Engineer: What surface of the target does this nanobody cover?

Analyst: A helical face, with the neighbouring strand and loops, on a bacterial CobQ/CobB/MinD/ParA nucleotide binding domain-containing protein. All structures and binding effects here are computed, not measured.

Engineer: The target sequence is: MKIAISGKGGTGKTTLTALLGHVFLKEGNKVFLIDADPDGNLGVALGFSRAELSAVKPVSELKDIINQRTENNGSGFFKLNPKVDDIPEKYSLKKDNLHLLILGILKRGGGGCYCPENTFLKALLRNLIIERSEVVIIDMPAGIEHLGRGTAESVDVLLVVVEPTLKSIQTAQRLTSLASDLKMKKILYIGNKITGAPDIKFLEENILGKLAGYVSSSAEILEAEKTGSPVYDAAPAALKEASSIREKLFENQ

The starting binder, our first baseline, is: EVQLVESGGGLVQPGGSLRLSCTASGMFYDKSIMGWYRQAPGNQRELAATILHGGIIFYADSVKGRFTISRDKNTVYLQMNSLKPEDTAVYYCHLIQKKDGYITPKYWGQGTQVTVSS

In silico complex, binder last:
Amino acid sequence: MKIAISGKGGTGKTTLTALLGHVFLKEGNKVFLIDADPDGNLGVALGFSRAELSAVKPVSELKDIINQRTENNGSGFFKLNPKVDDIPEKYSLKKDNLHLLILGILKRGGGGCYCPENTFLKALLRNLIIERSEVVIIDMPAGIEHLGRGTAESVDVLLVVVEPTLKSIQTAQRLTSLASDLKMKKILYIGNKITGAPDIKFLEENILGKLAGYVSSSAEILEAEKTGSPVYDAAPAALKEASSIREKLFENQ
Amino acid sequence: EVQLVESGGGLVQPGGSLRLSCTASGMFYDKSIMGWYRQAPGNQRELAATILHGGIIFYADSVKGRFTISRDKNTVYLQMNSLKPEDTAVYYCHLIQKKDGYITPKYWGQGTQVTVSS
């Protein structure tokens, strides 16, 4: 199962990524969680300490490895298919069978940028999504084109986190349109910051279909962030919501 | 099979108006995203306006205040006022919908030429 999570959800998107990762882990899967959002804090949601997180460089900052693997000698020509198959194990943070890989800043794709970092990161994402069998969940910014066209088509589900605001609906519309262009087939919408039935009605009138689930904001999630506890230990109600979303991943809607 | 039929293009002087229409047939759901893209010679296809099923509308900055998108069921309209030479393009209707949990590829109309020249 290969999942991309995007939208205007902020901490809700990150919380969902951590919770779903734990759900698949408890089912006996080896799980890679990919932090691909420069504003994301997935490591905090998983309960990694600041010391643990600062001890690892984001993959985009591994300049010597990137230059070596892309054969970048300053000529402006790069190897477009660098060797990356060892990167997930070597540069992930580990907790049981749960692996966190921090990509760092993804430069805007699709504009003809062939920088060695983007080339390397796209090859790495291709390896994780297409060539490996582990469960992969990617916490992404709204720019899902950074996956690369072929890799994006091989994602099983795009989860779009939506809030009851016009700005979030606009982001969801852009993501839906871009997912169609990238030939991503399955899309589910996940509600965030829902305060009641009117918010659900507003969202469902303006997305393609119904909400497949939601991530509740709770005092337990906020407290977990303050204390550095994993959200899946601190927020059992949110974990149950994520389990319900997991069931929807295999259903037609 | 979904089919999109566009009409209303033509030649108009700067400052003039045109109204485009597009009717979709063979739609699977009552909820869809419809709208208009345009492509000037030598340029990439760009979004002009989109309308969500619930009536929320988004415009490109280049057309905001001059173009009005509206929708009646499976027909989408684009009222284009205060037309400029820069609006000269082929205008394409598009549709996105979801079937059985899957989003479709964008469906496209054949395009209709809009030409703004004195």

Numbering runs sequentially along each chain. Suppose someone swaps in F58L in CDR2 and P105G in CDR3. Is that an upgrade for binding?

Analyst: No, a large predicted downgrade. The binder's Phe58 rests on target Ile169 and Gln170, while its Pro105 only grazes target Ser180. The variant has no reliable pose. A smaller side chain or a floppier loop could be responsible.

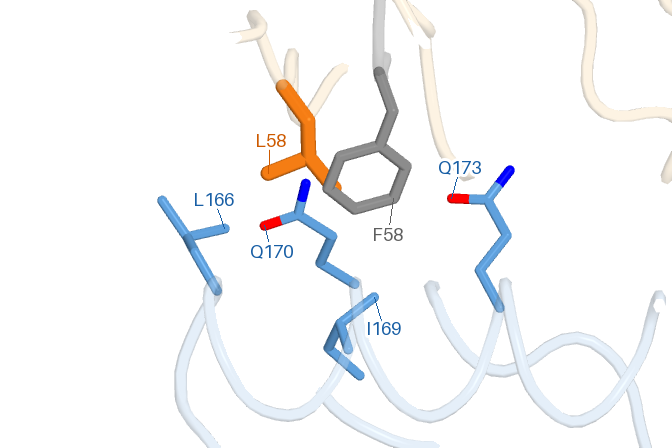
F58L near target Leu166, Ile169, Gln170 and Gln173, with old side chains gray, new ones orange and target residues blue. Throughout, dashed lines are the polar contacts of just the one model drawn; the text goes by what most predictions agree on, which may be fewer bonds.

Engineer: True or false: L52Y with G54R, both in CDR2, would outperform the baseline.

Analyst: False, it is predicted to underperform badly. Binder Leu52 lies against target Gln173 and Asn206, and binder Gly54 shares a backbone hydrogen bond with target Glu205. The bulkier replacements may crowd this spot, and no dependable pose emerges.

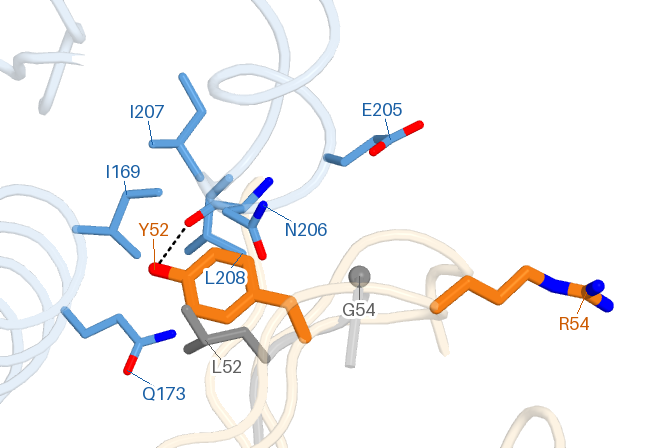
L52Y and G54R near target Gln173, Glu205 and Asn206.

Engineer: Would you expect D100E with G101Y, in CDR3, to help engagement?

Analyst: Yes, it should help. Binder Asp100 touches target Asn252, whereas Glu100 finds no stable partner. Replacing a glycine that hardly reaches the target, Tyr101 lies against target Lys186 and Leu188 and hydrogen-bonds to Glu251 and the Ile187 backbone. That suggests the ring drives the gain, though this step cannot separate the changes. Both enter the baseline.

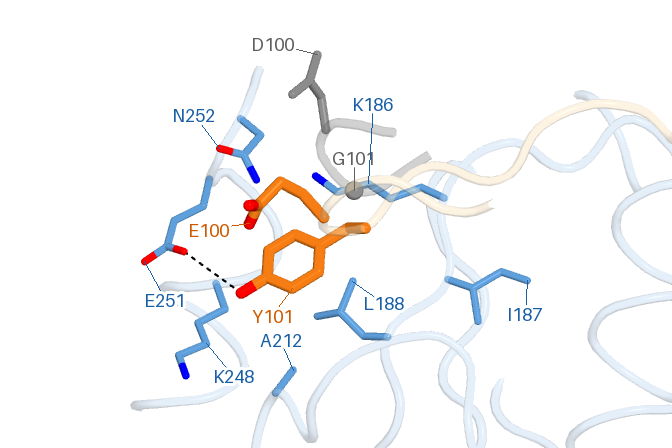
G101Y and D100E near target Lys186, Ile187, Leu188, Glu251 and Asn252.

Engineer: If the binder carries F58Y and Y101T, does binding get stronger?

Analyst: No, it is predicted to weaken. The binder's ring at 58 leaves target Ile169, Gln170 and Gln173 to hydrogen-bond with Arg174. Its Thr101 keeps the backbone bond but loses target Lys186 and Glu251, perhaps for lack of reach. Either change could be costly.

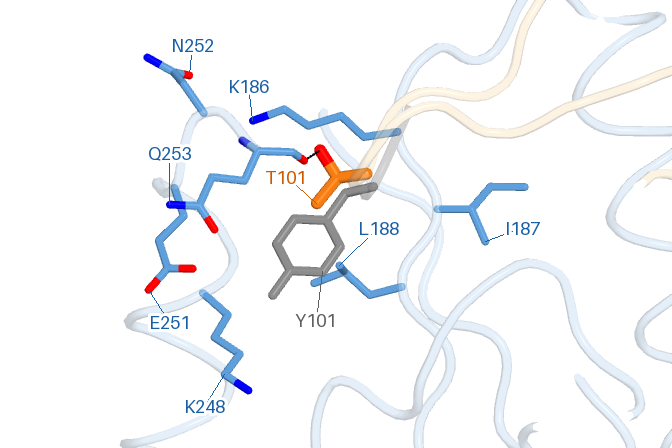
Y101T near target Lys186, Ile187, Leu188 and Glu251.

Engineer: Is L52Y alone deleterious?

Analyst: Yes, severely so in the predictions. Binder Tyr52 keeps leucine's contacts with target Asn206, Ile207 and Leu208 and adds Gln173, but binder Phe58 loses Ile169 and Gln173. The ring may be wedging CDR2 out of position.

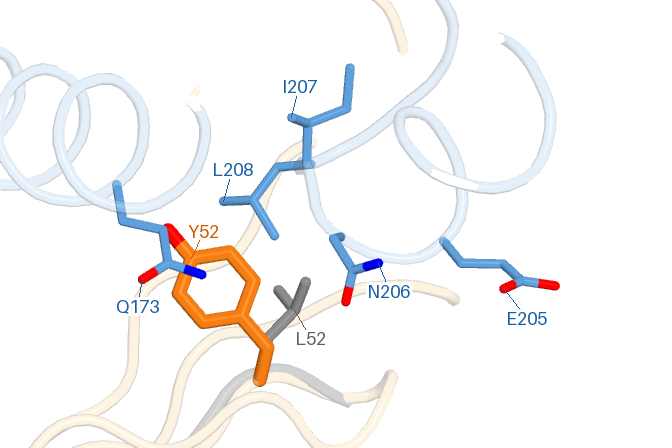
L52Y near target Gln173, Asn206, Ile207 and Leu208.

Engineer: Suppose we swap in L52S. An upgrade?

Analyst: Yes, a predicted upgrade. Binder Ser52 trades leucine's packing for a hydrogen bond to target Gln173, and framework Tyr37 gains one to target Asp181. A small polar group seems to suit the space beside the glutamine. Ser52 joins the baseline.

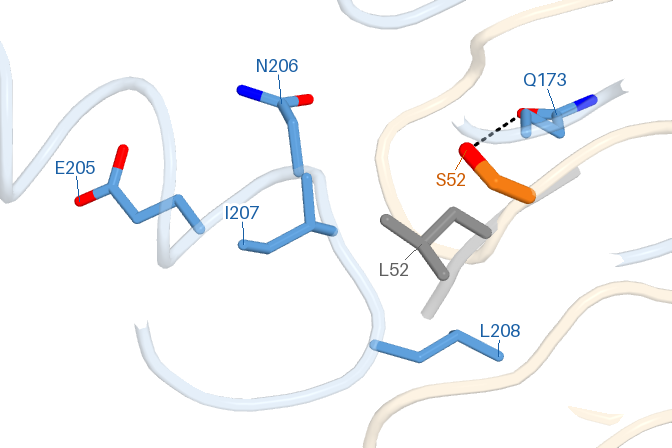
L52S near target Gln173, Asn206 and Leu208.

Engineer: True or false: I51M and I56Y in CDR2, plus K98R and Y102F in CDR3, would beat the baseline.

Analyst: False, the variant is predicted to fall far short. Binder position 51 has little contact either way. Tyr56 reaches target Leu166 and Asn206 but gives up isoleucine's hold on Gln170 and Gln173. Arg98 keeps lysine's hydrogen bonds, and Phe102 trades target Lys185 and Gln253 for Asn252. Binder Ser52 also loses its bond to Gln173. No single change can be blamed.

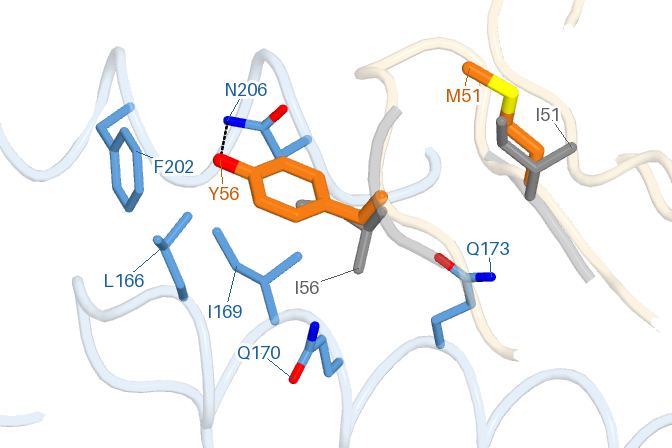
I56Y and I51M near target Leu166, Ile169, Gln170, Gln173 and Asn206.

Engineer: Would you expect K99Y, in CDR3, to help?

Analyst: No, it should greatly hinder engagement. Neither side chain makes lasting contact with the target, so local contacts don't explain it. The effect may be indirect, since binder Thr50 and Ile56 lose hydrogen bonds to target Gln173.

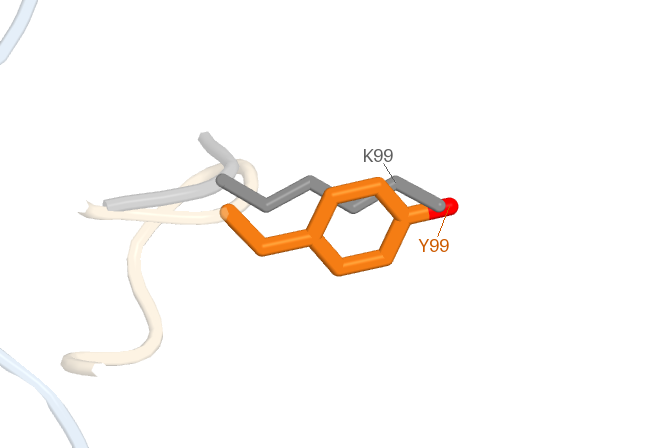
K99Y, with no target residue close enough to be drawn.

Engineer: With F58N, does binding strengthen?

Analyst: No, predicted binding stays about the same. Binder Phe58 now leans on target Arg174, and Asn58 touches Gln170 instead. The ring appears dispensable in this baseline, which stays unchanged.

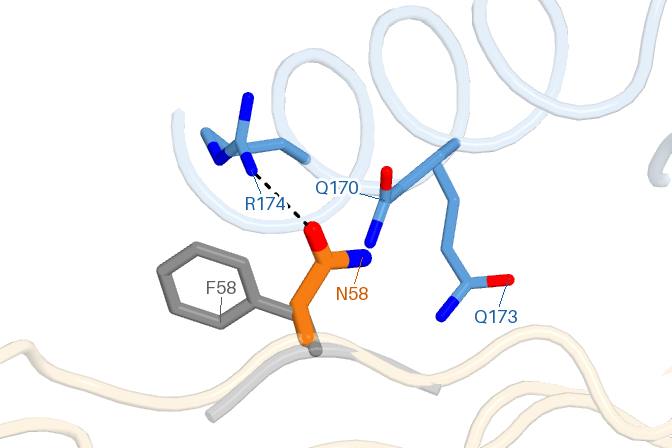
F58N near target Gln170, Gln173 and Arg174.

Engineer: Is I96L with K106D, in CDR3, deleterious?

Analyst: Yes, it is predicted to be. Binder Leu96 stays on target Ser180, exchanging Ser177 for Thr176 and Leu208. Binder Asp106 hydrogen-bonds to Ser180 but forfeits lysine's salt bridge with target Asp181. Putting an acid near another acid is a plausible cause, though the changes aren't separated.

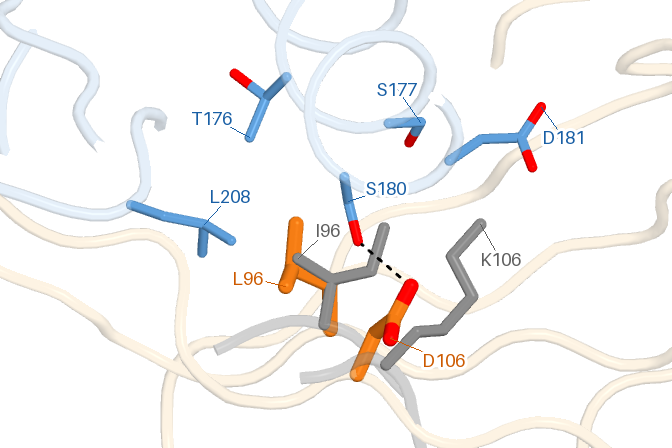
I96L and K106D near target Thr176, Ser177, Ser180 and Asp181.

Engineer: Suppose someone makes Y102S. Is that an upgrade?

Analyst: No, a steep predicted downgrade. Binder Tyr102 lies across target Lys185, Lys186 and Gln253, while serine merely brushes Lys185 and Gln253. The lysines' long hydrocarbon stems probably suit a broad ring.

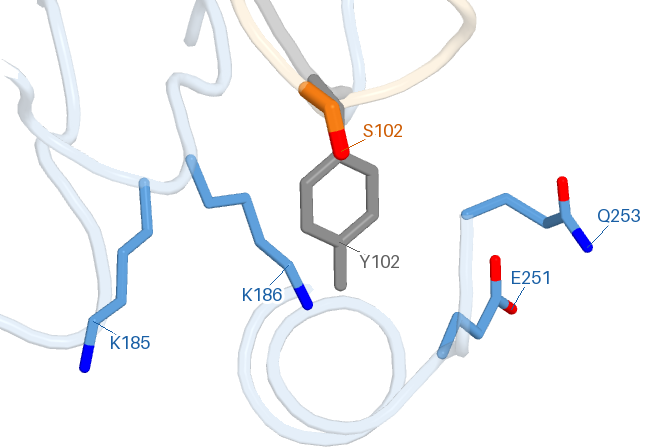
Y102S near target Lys185, Lys186 and Gln253.

Engineer: True or false: Y101L would outperform the baseline.

Analyst: False, it is expected to do far worse. Binder Leu101 retains target Lys186, Leu188 and the Ile187 backbone bond, but misses Ala212 and Lys248, which tyrosine now reaches. Hydrophobicity alone seems insufficient.

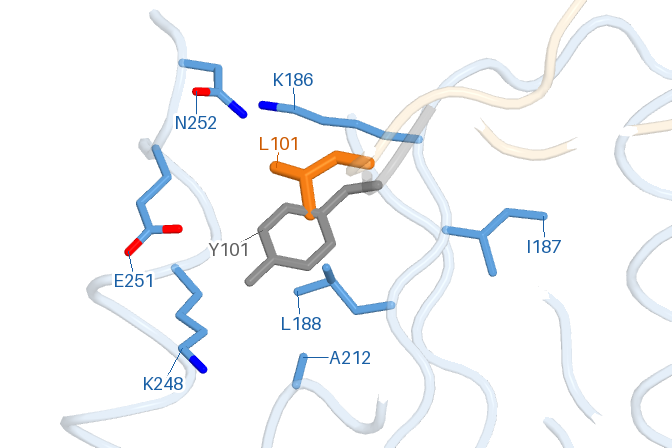
Y101L near target Lys186, Leu188, Ala212 and Lys248.

Engineer: Would you expect Y101N to help?

Analyst: No, it should hinder engagement sharply. Binder Asn101 keeps and misses the same partners as leucine, and binder Ile103 slips off target Ala179 and Ser180. Polar or not, smaller side chains apparently cannot span this patch.

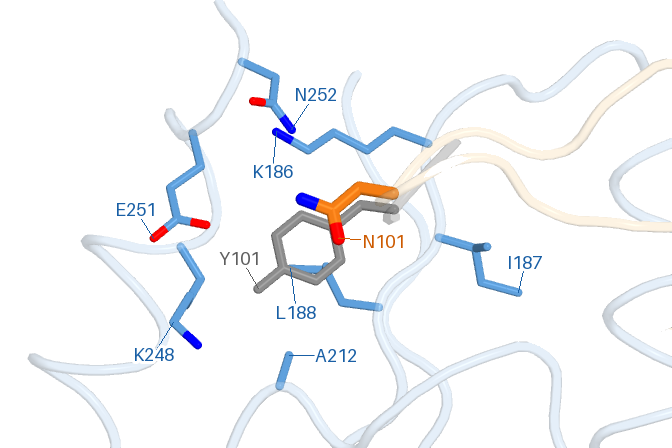
Y101N near target Lys186, Leu188, Ala212 and Lys248.

Engineer: If the binder carries I33L in CDR1, G54A, F58N and K98M, does binding get stronger?

Analyst: Yes, it is predicted to. Binder Leu33 keeps target Gln173 and Leu208 but loses Thr176. Ala54 settles against target Asn206, which glycine only skims. Asn58 leaves Arg174 to hydrogen-bond with target Gln173 and the Gln170 backbone. Met98 gives up lysine's hydrogen bonds to the target's Ile187 and Leu208 backbone and rests on Leu208 and Gly209, perhaps avoiding a buried charge. F58N alone is neutral, so the gain likely needs at least one of the others. All four carry forward.

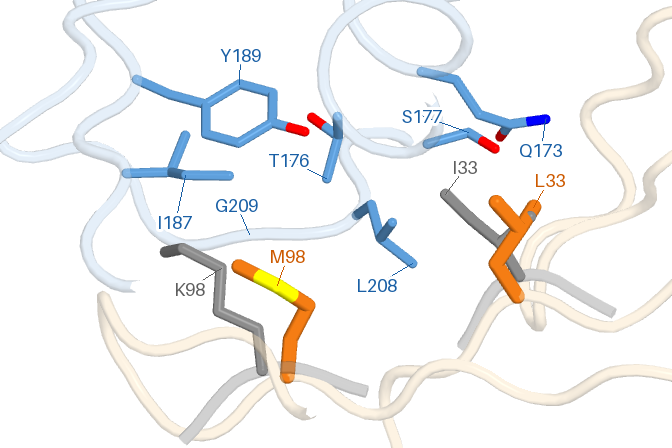
K98M and I33L near target Gln173, Thr176, Ile187, Leu208 and Gly209.

Engineer: Which design is best overall?

Analyst: That one, combining I33L, L52S, G54A, F58N, K98M, D100E and G101Y. It is predicted to bind far better than the start, with a confidently modelled interface.

Its sequence is: EVQLVESGGGLVQPGGSLRLSCTASGMFYDKSLMGWYRQAPGNQRELAATISHAGIINYADSVKGRFTISRDKNTVYLQMNSLKPEDTAVYYCHLIQMKEYYITPKYWGQGTQVTVSS

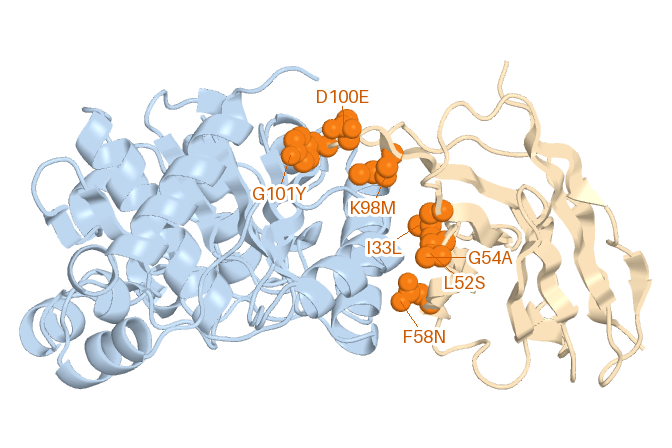
The final complex, with the target pale blue, the binder pale orange and side chains that differ from the start as orange spheres.

Engineer: So what does this target want from a binder?

Analyst: The predictions favor large aromatics at binder positions 101 and 102, over target Lys186 and its neighbours, with backbone bonds from Tyr101 and Ile103 to target Ile187 and Lys185. At 52 they favor a small hydrogen-bonding side chain facing target Gln173.

Less firmly, they support nonpolar binder residues at 33 and 98 against target Leu208, Ile56 along the helix bearing Gln173, and Lys106 opposite target Asp181. They argue against a ring at 52, shrinking 101 or 102, tyrosine at 99 despite its lack of contacts, and probably an acid at 106.